# Mutating a minibinder against a Clostridium Panacea domain protein

The target is a Panacea domain-containing protein from Clostridium, and the sequence shown may cover only one domain.

Target sequence: MYSAWEISKYIVQKSIDINKPIDNLKLQKLLFYCQIEYIKRNKELLFPDDIQFSAYGSFIPSVYYNLNCNGVNDLYLSDLIAKDESETAIEIDTETKRIIDEVTQRYKDTLTWNLVSMNQKEDIWKDLYCDNKIKNISSEDLLAYSYYS

Starting 66-residue minibinder: DEEEEEEEKLKKELKKLLKELTKKASSDNEDAVLFLAEVKAYLSQKKGVESYKQIIEVVKNFIKAL

A model of the two together, with the target as the first chain:
Amino acid sequence: MYSAWEISKYIVQKSIDINKPIDNLKLQKLLFYCQIEYIKRNKELLFPDDIQFSAYGSFIPSVYYNLNCNGVNDLYLSDLIAKDESETAIEIDTETKRIIDEVTQRYKDTLTWNLVSMNQKEDIWKDLYCDNKIKNISSEDLLAYSYYS
Amino acid sequence: DEEEEEEEKLKKELKKLLKELTKKASSDNEDAVLFLAEVKAYLSQKKGVESYKQIIEVVKNFIKAL
């Protein structure tokens, strides 16, 4: 299990490597889809960080708010490394890298707000975001929806 | 050109929608406050016609739900 921040650094670098830089909001969607795909394949969480549902879909507060000062600009790995409190690098295993690469590649040409729109059409969002209030989504809900979707 | 002109028309429409959202949303609705801030950040950008069409659709749906 990795933190969402560790996964974010890998996603940002991968997006740069394929010449498809992403902004903070797209990173949030890619994190969500990585979590769901990982649960489908491995029946466990990729990262333990909280996921919240909002009017613009899913986001991970621990990552989203850490990158607020970057606004809507393209992210580079240096933007994330500058905010690290630890110098220790975490190596992500090969299977996990493969899943993240597949998700990143799948959505490489999908615009940020198209991903927002897609996220809002998913049953998990429709069922759990119903009162125009930001909602923290439990690991149990994520697991249950991923098993049956 | 035509694409830039269309993008600016969509941004003007989006600005009107954001004013409507501000009037309808309670100031203690944290979701609306964060949503407004996020969308406003895109108004100064060149994200293309398709991006602003999608933003407008999402904003309209949120206003309708309020």

The binder's second and third helices face a site made of target helices and loops. On the target, Trp113 lies near the middle of the contact, with Asp23 and Val72 toward one end and Ala55, Tyr129 and Asn132 toward the other. All structures and binding effects here are computed, not measured, and may be mistaken.

Each candidate mutates the binder and is compared with the best design so far.

## 1. Leu34 to Val, Tyr42 to Lys, Gln45 to Glu

Leu34 grazes the target's Tyr56, Tyr65 and Ile134. Tyr42 hydrogen-bonds to target Asp23 and rests against Val72 and Trp113, while Gln45 also meets Val72.

The predicted change in binding is a large decrease, and the starting design stays. No reliable bound arrangement emerges. Losing the ring at position 42 may remove useful surface against the target's Trp113, though either other mutation could contribute.

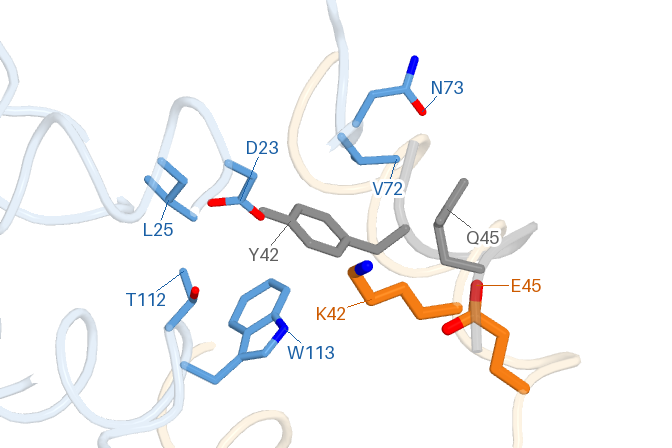
Tyr42 to Lys and Gln45 to Glu near target Asp23, Val72 and Trp113, with old side chains gray, new ones orange and target residues blue. The close-ups each come from a single predicted structure, whose polar contacts are dashed; the text follows the consensus of the predictions, so the two can differ.

## 2. Ala41 to Gly, Gln45 to Lys, Val58 to Ile

Ala41 only brushes the target's Val72, which Gln45 contacts more fully. Val58, in the third helix, lies against target Trp113 and Val116.

When these mutations are introduced, predicted binding improves, and this candidate becomes the best design so far. Lys45 keeps the contact with target Val72 and adds a hydrogen bond to Asn73. Ile58 retains both partners, and its extra carbon may fill that hydrophobic patch better. The backbone hydrogen bond to target Asn132 shifts from the binder's Ala65 to its Phe62. No mutation can be credited alone.

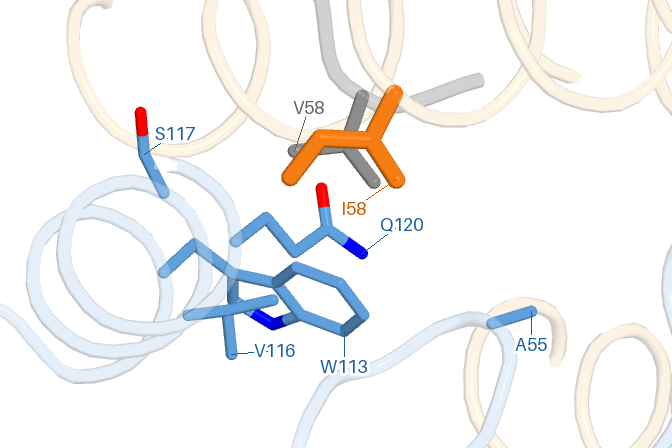
Val58 to Ile beside target Trp113 and Val116.

## 3. Glu30 to Leu, Tyr42 to His, Phe62 to Leu

Glu30 touches the target's Ile134, and Tyr42 now hydrogen-bonds to both Asp23 and Trp113. Phe62 sits against target Ala55 and Asn132.

The combination seems to hurt predicted binding badly and is set aside. The binder's placement becomes uncertain, perhaps because aromatic side chains shrink or disappear at both ends of the interface.

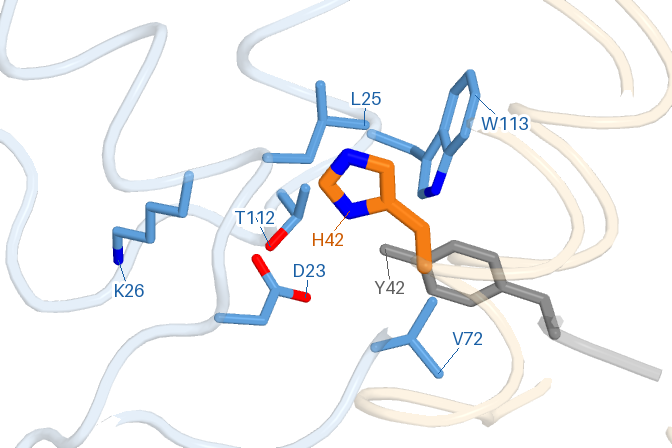
Tyr42 to His, overlaid on the earlier pose, near target Asp23, Val72 and Trp113.

## 4. Phe62 to Leu, Ala65 to Tyr

Phe62 covers the target's Ala55 and Asn132, while Ala65, a helical turn later, scarcely reaches Asn132.

Computed binding shows a large decrease, so neither mutation is kept. There is no dependable pose to inspect. A ring at position 65 apparently cannot replace the one lost at 62, and it may itself crowd the target's loop.

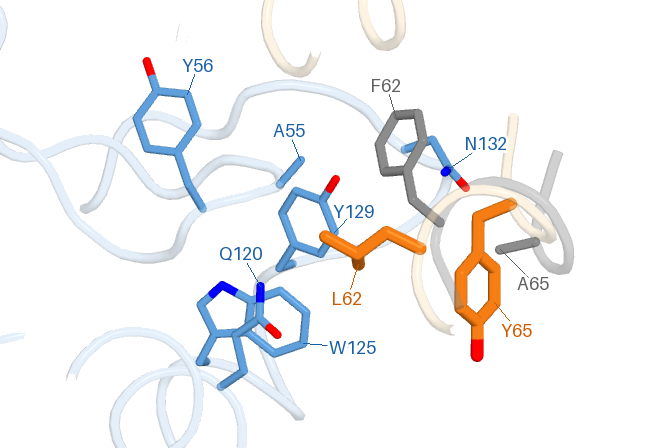
Phe62 to Leu and Ala65 to Tyr, overlaid on the earlier pose, near target Ala55, Tyr129 and Asn132.

## 5. Lys47 to Arg, Ser51 to Ala, Ala65 to Ile

All three residues make only marginal contacts with the target: Lys47 with Asp23 and Val72, Ser51 with Leu111 and Trp113, and Ala65 with Asn132.

With these mutations, predicted binding declines sharply, and the candidate is dropped. It has no well-defined position on the target, and such light contacts do not explain why. Bulk at position 65, shared with the previous candidate, is one possibility.

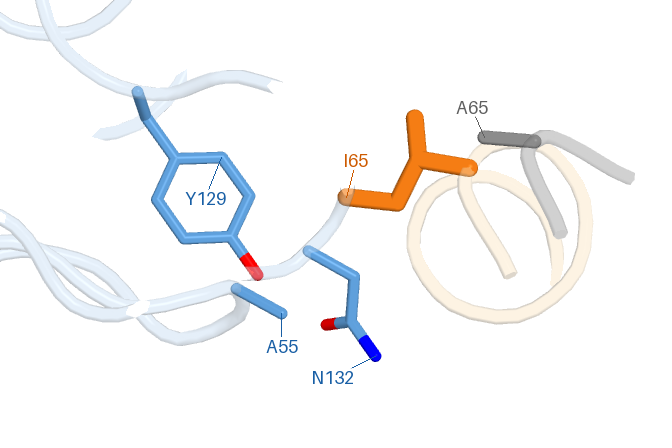
Ala65 to Ile near target Ala55, Tyr129 and Asn132.

## 6. Phe35 to Tyr, Ile58 to Leu

Phe35 lies centrally against the target's Ala55, Tyr56 and Trp113. Ile58 contacts target Trp113 and Val116.

This pair appears to harm modelled binding severely and is not retained. No trustworthy complex results. Although both mutations are conservative, tyrosine may bury an unpaired hydroxyl, and leucine branches farther from the backbone than isoleucine. Either could disturb a close fit.

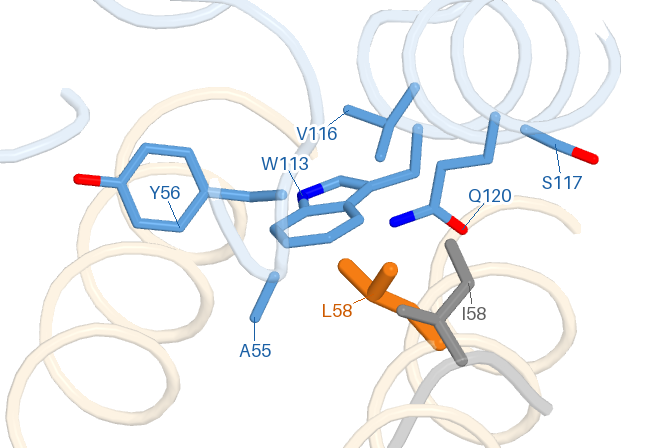
Ile58 to Leu, overlaid on the earlier pose, beside target Trp113 and Val116.

## 7. Asp31 to His, Phe62 to Glu

Asp31 nestles among the target's Ser54, Ala55, Tyr129 and Asn132 through Ile134, hydrogen-bonding to Tyr129 and the backbones of Ala55 and Lys133. Phe62 shares the contacts with Ala55 and Asn132.

The predicted effect on binding is a steep decrease, leaving the best design so far unchanged. The binder cannot be placed reliably. Histidine probably cannot reproduce the compact carboxylate's bonds, and glutamate puts a charge where a nonpolar ring was.

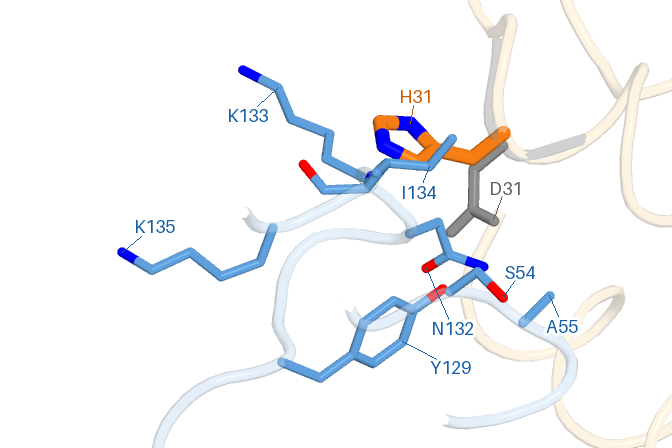
Asp31 to His, overlaid on the earlier pose, among target Ala55, Tyr129 and Lys133.

## 8. Val49 to Pro, Phe62 to Leu

Val49, early in the third helix, has no lasting contact with the target. Phe62 meets target Ala55 and Asn132.

Once both mutations are made, computed binding falls greatly, and they are discarded. The bound arrangement is unresolved. Proline could disturb the helix, but Leu62 is a recurring suspect, having accompanied large losses with other partners.

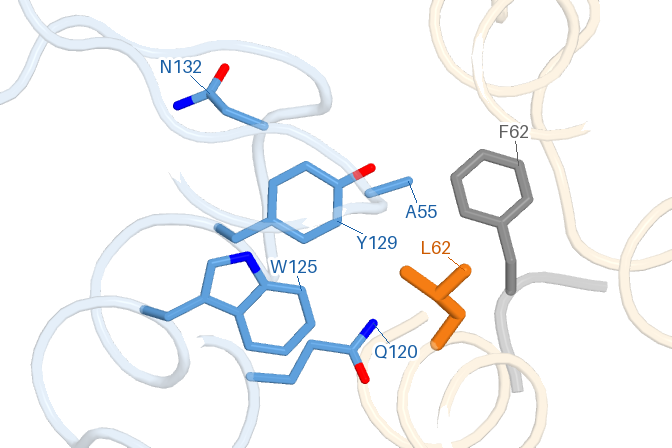
Phe62 to Leu near target Ala55, Tyr129 and Asn132.

## 9. Ile55 to Met, Ala65 to Gly

The binder's Ile55 rests on the target's Trp113, and its Ala65 skims target Asn132.

These mutations seem to help predicted binding, and both enter the best design so far. Met55 still contacts target Trp113, and Gly65 remains marginal. Binder Leu34 settles against target Tyr56, while binder Tyr42 loses its hydrogen bond to Trp113. Flexible methionine may adapt better to the indole ring, or glycine may ease the helix end against the loop, but their effects are not separated.

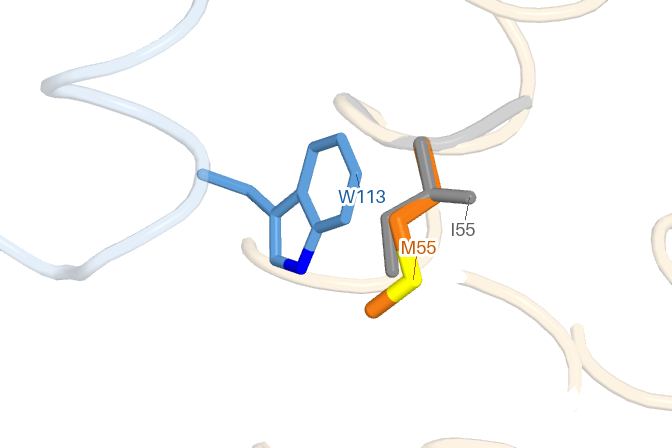
Ile55 to Met beside target Trp113.

## 10. Tyr42 to His, Gln54 to Ile, Phe62 to Leu

Tyr42 contacts the target's Asp23, Val72 and Trp113. Gln54 lies on target Trp113 and hydrogen-bonds to Ser117, and Phe62 meets Ala55 and Asn132.

The computed change in binding is a decrease, and the candidate is not adopted. His42 loses the bond to target Asp23, and Ile54 gives up Ser117 while gaining contact with Asn114. Leu62 keeps its partners, but binder Glu30, Asp31 and Phe35 lose contact with target Ile134, Lys133 and Ala55, respectively. Lost hydrogen bonds and a shifted second helix may both contribute.

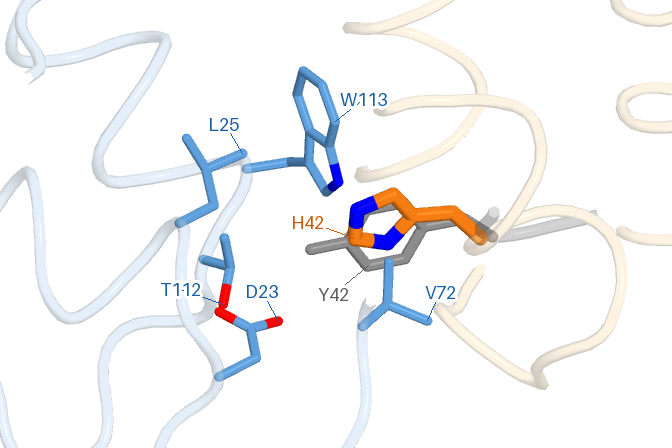
Tyr42 to His near target Asp23, Val72 and Trp113.

## 11. Glu30 to Asp, Lys47 to Ser, Phe62 to Ala

Glu30 leans on the target's Ile134, Lys47 lightly touches Asp23 and Val72, and Phe62 spans Ala55 and Asn132.

When all three are shortened, predicted binding declines, so the mutations are left behind. Asp30 hardly reaches target Ile134, Ser47 makes no persistent contact, and Ala62 only grazes Asn132. Binder Lys45 trades its bond to target Asn73 for a salt bridge with Asp23 and a bond to Val72's backbone, which apparently cannot offset the lost packing.

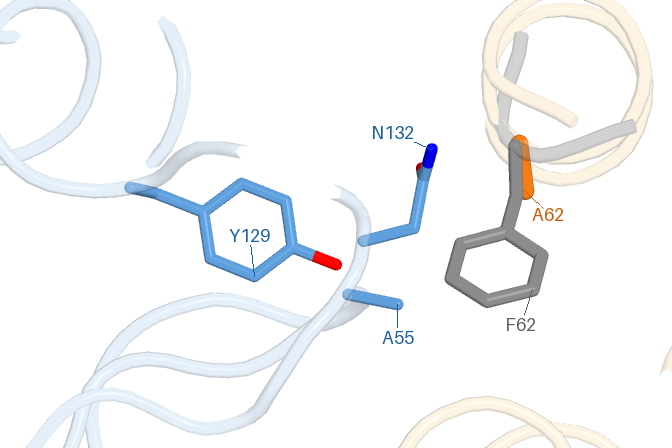
Phe62 to Ala near target Ala55, Tyr129 and Asn132.

## 12. Asn61 to Asp, Phe62 to Leu

Asn61 has no regular partner on the target. Its neighbor Phe62 contacts target Ala55 and Asn132, with a backbone hydrogen bond to the latter.

The pair seems to weaken predicted binding greatly and is rejected. Asp61 brushes target Asn132, and Leu62 keeps its packing partners but lacks the backbone bond. Binder Glu30, Asp31 and Phe35 lose the same contacts as in candidate 10, suggesting that the shared Leu62 changes how the second helix sits.

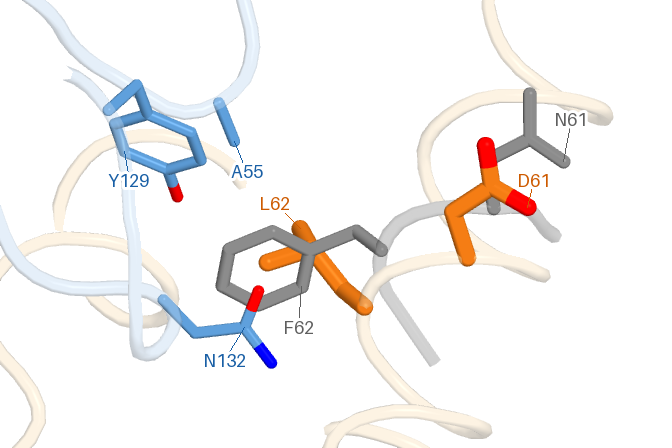
Phe62 to Leu and Asn61 to Asp near target Ala55 and Asn132.

## 13. Tyr42 to His, Leu43 to Ala, Asn61 to Asp

Tyr42 bonds to the target's Asp23 and lies against Val72 and Trp113. Neither Leu43 nor Asn61 consistently touches the target.

The predicted change in binding is essentially none, and the best design so far stands. His42 keeps its packing, adds target Thr112, and hydrogen-bonds to Trp113 instead of Asp23. Ala43 and Asp61 stay out of contact. Tolerance of Asp61 here points further toward Leu62 as the cause of the previous loss.

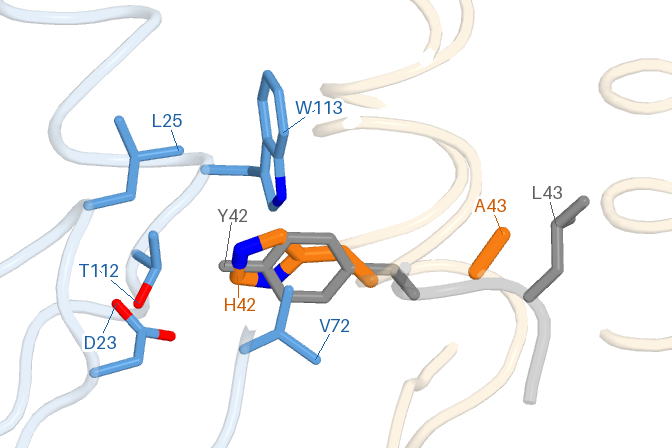
Tyr42 to His and Leu43 to Ala near target Val72, Thr112 and Trp113.

## 14. Gly41 to Ala, Lys47 to Asn, Gly65 to Ala

These residues only skirt the target: Gly41 at Val72, Lys47 at Asp23 and Val72, and Gly65 at Asn132.

With the three mutations in place, modelled binding drops substantially, and none is carried forward. The restored alanines remain marginal, and Asn47 has no stable contact. However, binder Phe35, Glu38 and Val39 lose target Tyr56, Leu25 and Trp113, respectively, while Glu38 gains packing against Tyr56 and Tyr64. Peripheral mutations may therefore act by reseating the central helix.

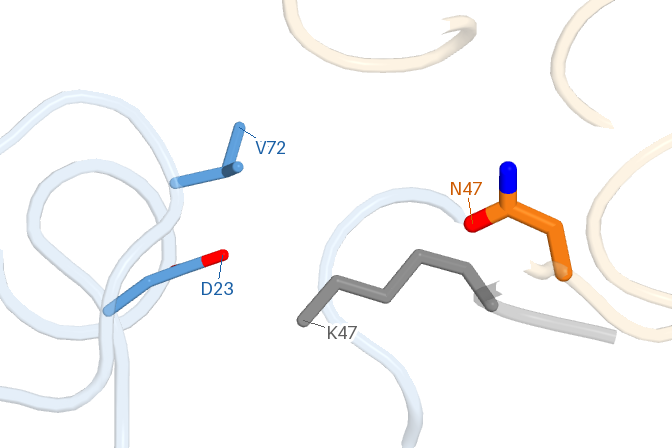
Lys47 to Asn near target Asp23 and Val72.

## 15. Gln54 to Ile, Met55 to Ile, Leu66 to Ala

Gln54 and Met55 both lie against the target's Trp113, with Gln54 also bonding to Ser117. Leu66 contacts target Asn132.

This set appears very damaging to predicted binding and is not kept. Both isoleucines touch target Trp113, but Ile54 reaches Asn114 without bonding to Ser117, and Ala66 loses its hold on Asn132. Ile54 has now appeared in two declining candidates, consistent with a useful polar contact at this position.

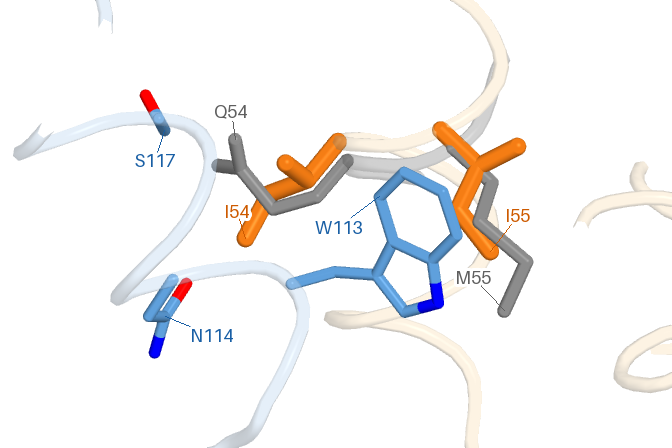
Gln54 to Ile and Met55 to Ile near target Trp113, Asn114 and Ser117.

## 16. Asn29 to Thr, Met55 to Phe, Ile58 to Thr

Asn29, in a binder loop, grazes the target's Asn132. Met55 and Ile58 adjoin target Trp113, and Ile58 also meets Val116.

The computed effect on binding is a large decrease, so the candidate is dropped. No convincing bound pose is found. Phenylalanine may be too bulky beside the indole, while Thr58 brings a hydroxyl to a nonpolar patch.

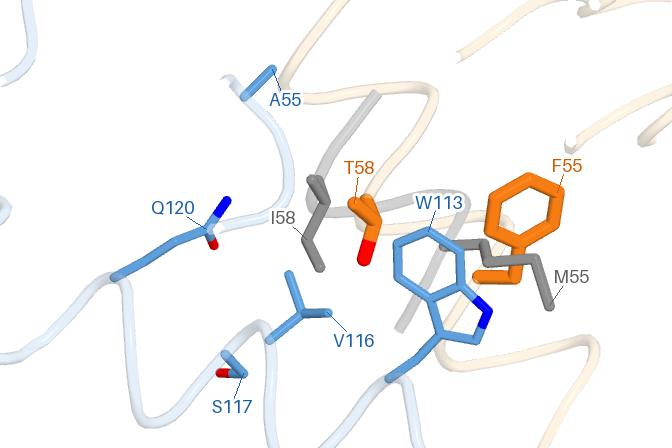
Ile58 to Thr and Met55 to Phe near target Trp113 and Val116.

## 17. Tyr42 to His, Tyr52 to Val

Tyr42 contacts the target's Asp23, Val72 and Trp113, whereas Tyr52 makes no sustained contact.

When these mutations are introduced, predicted binding holds steady, and the best design so far is retained. Val52 stays clear of the target. His42 again packs against target Val72 and Trp113 and hydrogen-bonds to the latter. The bond to target Asp23 thus looks replaceable, and the losses in candidates 3 and 10 probably owe more to their other mutations.

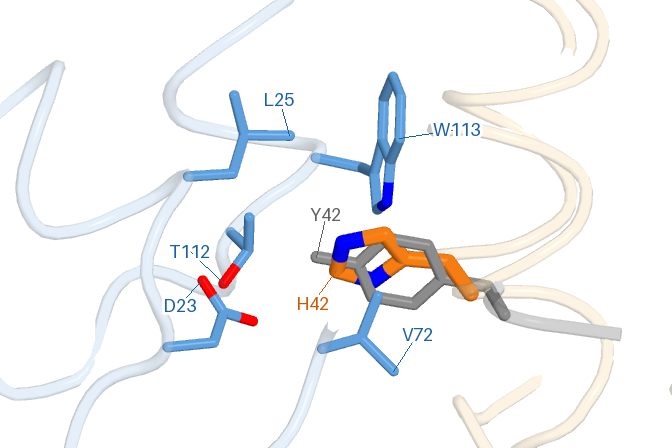
Tyr42 to His beside target Asp23, Val72 and Trp113.

## 18. Asp31 to Gly, Gly41 to Lys, Phe62 to Trp

Asp31 hydrogen-bonds to the target's Tyr129 and the Ala55 backbone. Gly41 just reaches target Val72, and Phe62 lies against Ala55 and Asn132.

These mutations seem to hurt predicted binding severely and are discarded. The binder has no reliable placement. Glycine removes the carboxylate's whole network, and the larger side chains at 41 and 62 may not fit.

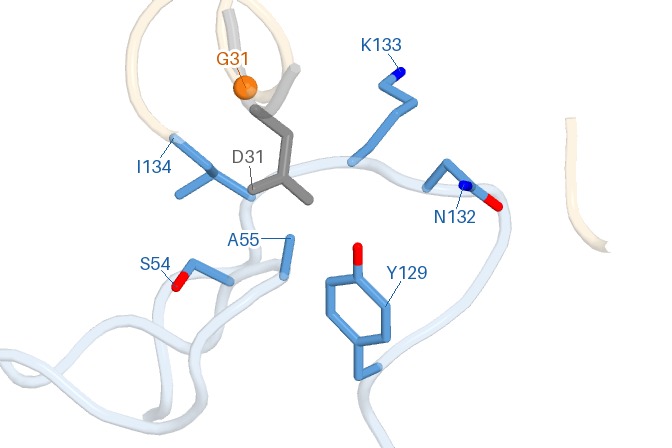
Asp31 to Gly, overlaid on the earlier pose, near target Ala55, Tyr129 and Asn132.

## The final design and what the predictions favor

Candidate 9 is the best overall, carrying Ala41 to Gly, Gln45 to Lys, Ile55 to Met, Val58 to Ile and Ala65 to Gly. Its predicted binding is far better than that of the starting design, and its interface is modelled with confidence.

Final sequence: DEEEEEEEKLKKELKKLLKELTKKASSDNEDAVLFLAEVKGYLSKKKGVESYKQMIEIVKNFIKGL

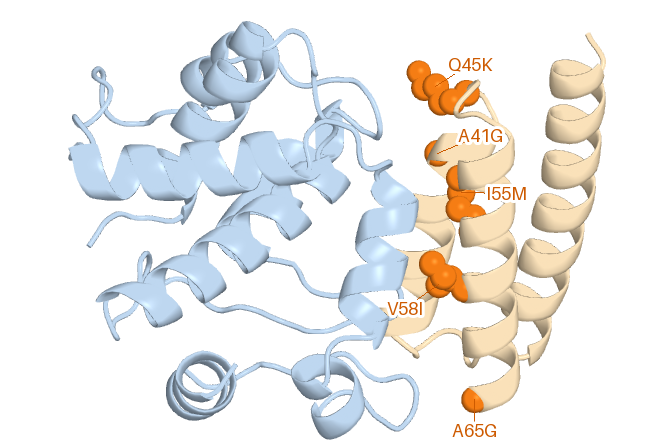
The final complex, with the target pale blue, the binder pale orange and side chains that differ from the start as orange spheres.

Because every candidate combines mutations, single-position preferences remain inferences. The predictions favor a largely nonpolar surround for the target's Trp113, built from binder Phe35, Val39, Met55 and Ile58. Binder position 42 suits an aromatic ring that can hydrogen-bond, either tyrosine or histidine.

At the target's Ala55, Tyr129 and Asn132 loops, the predictions favor a compact carboxylate at binder position 31 and phenylalanine at 62, with Leu66 alongside. Every candidate that replaces Phe62 fares worse. The favored polar contacts also include binder Glu38 with target Tyr64, Lys45 with Asn73, and Gln54 with Ser117.

Binder positions 43, 52 and 61 lie outside the interface and appear to tolerate the replacements tried. The predictions favor keeping positions 41 and 65 as small as glycine, and avoiding new hydroxyls or extra bulk in the hydrophobic patch around target Trp113.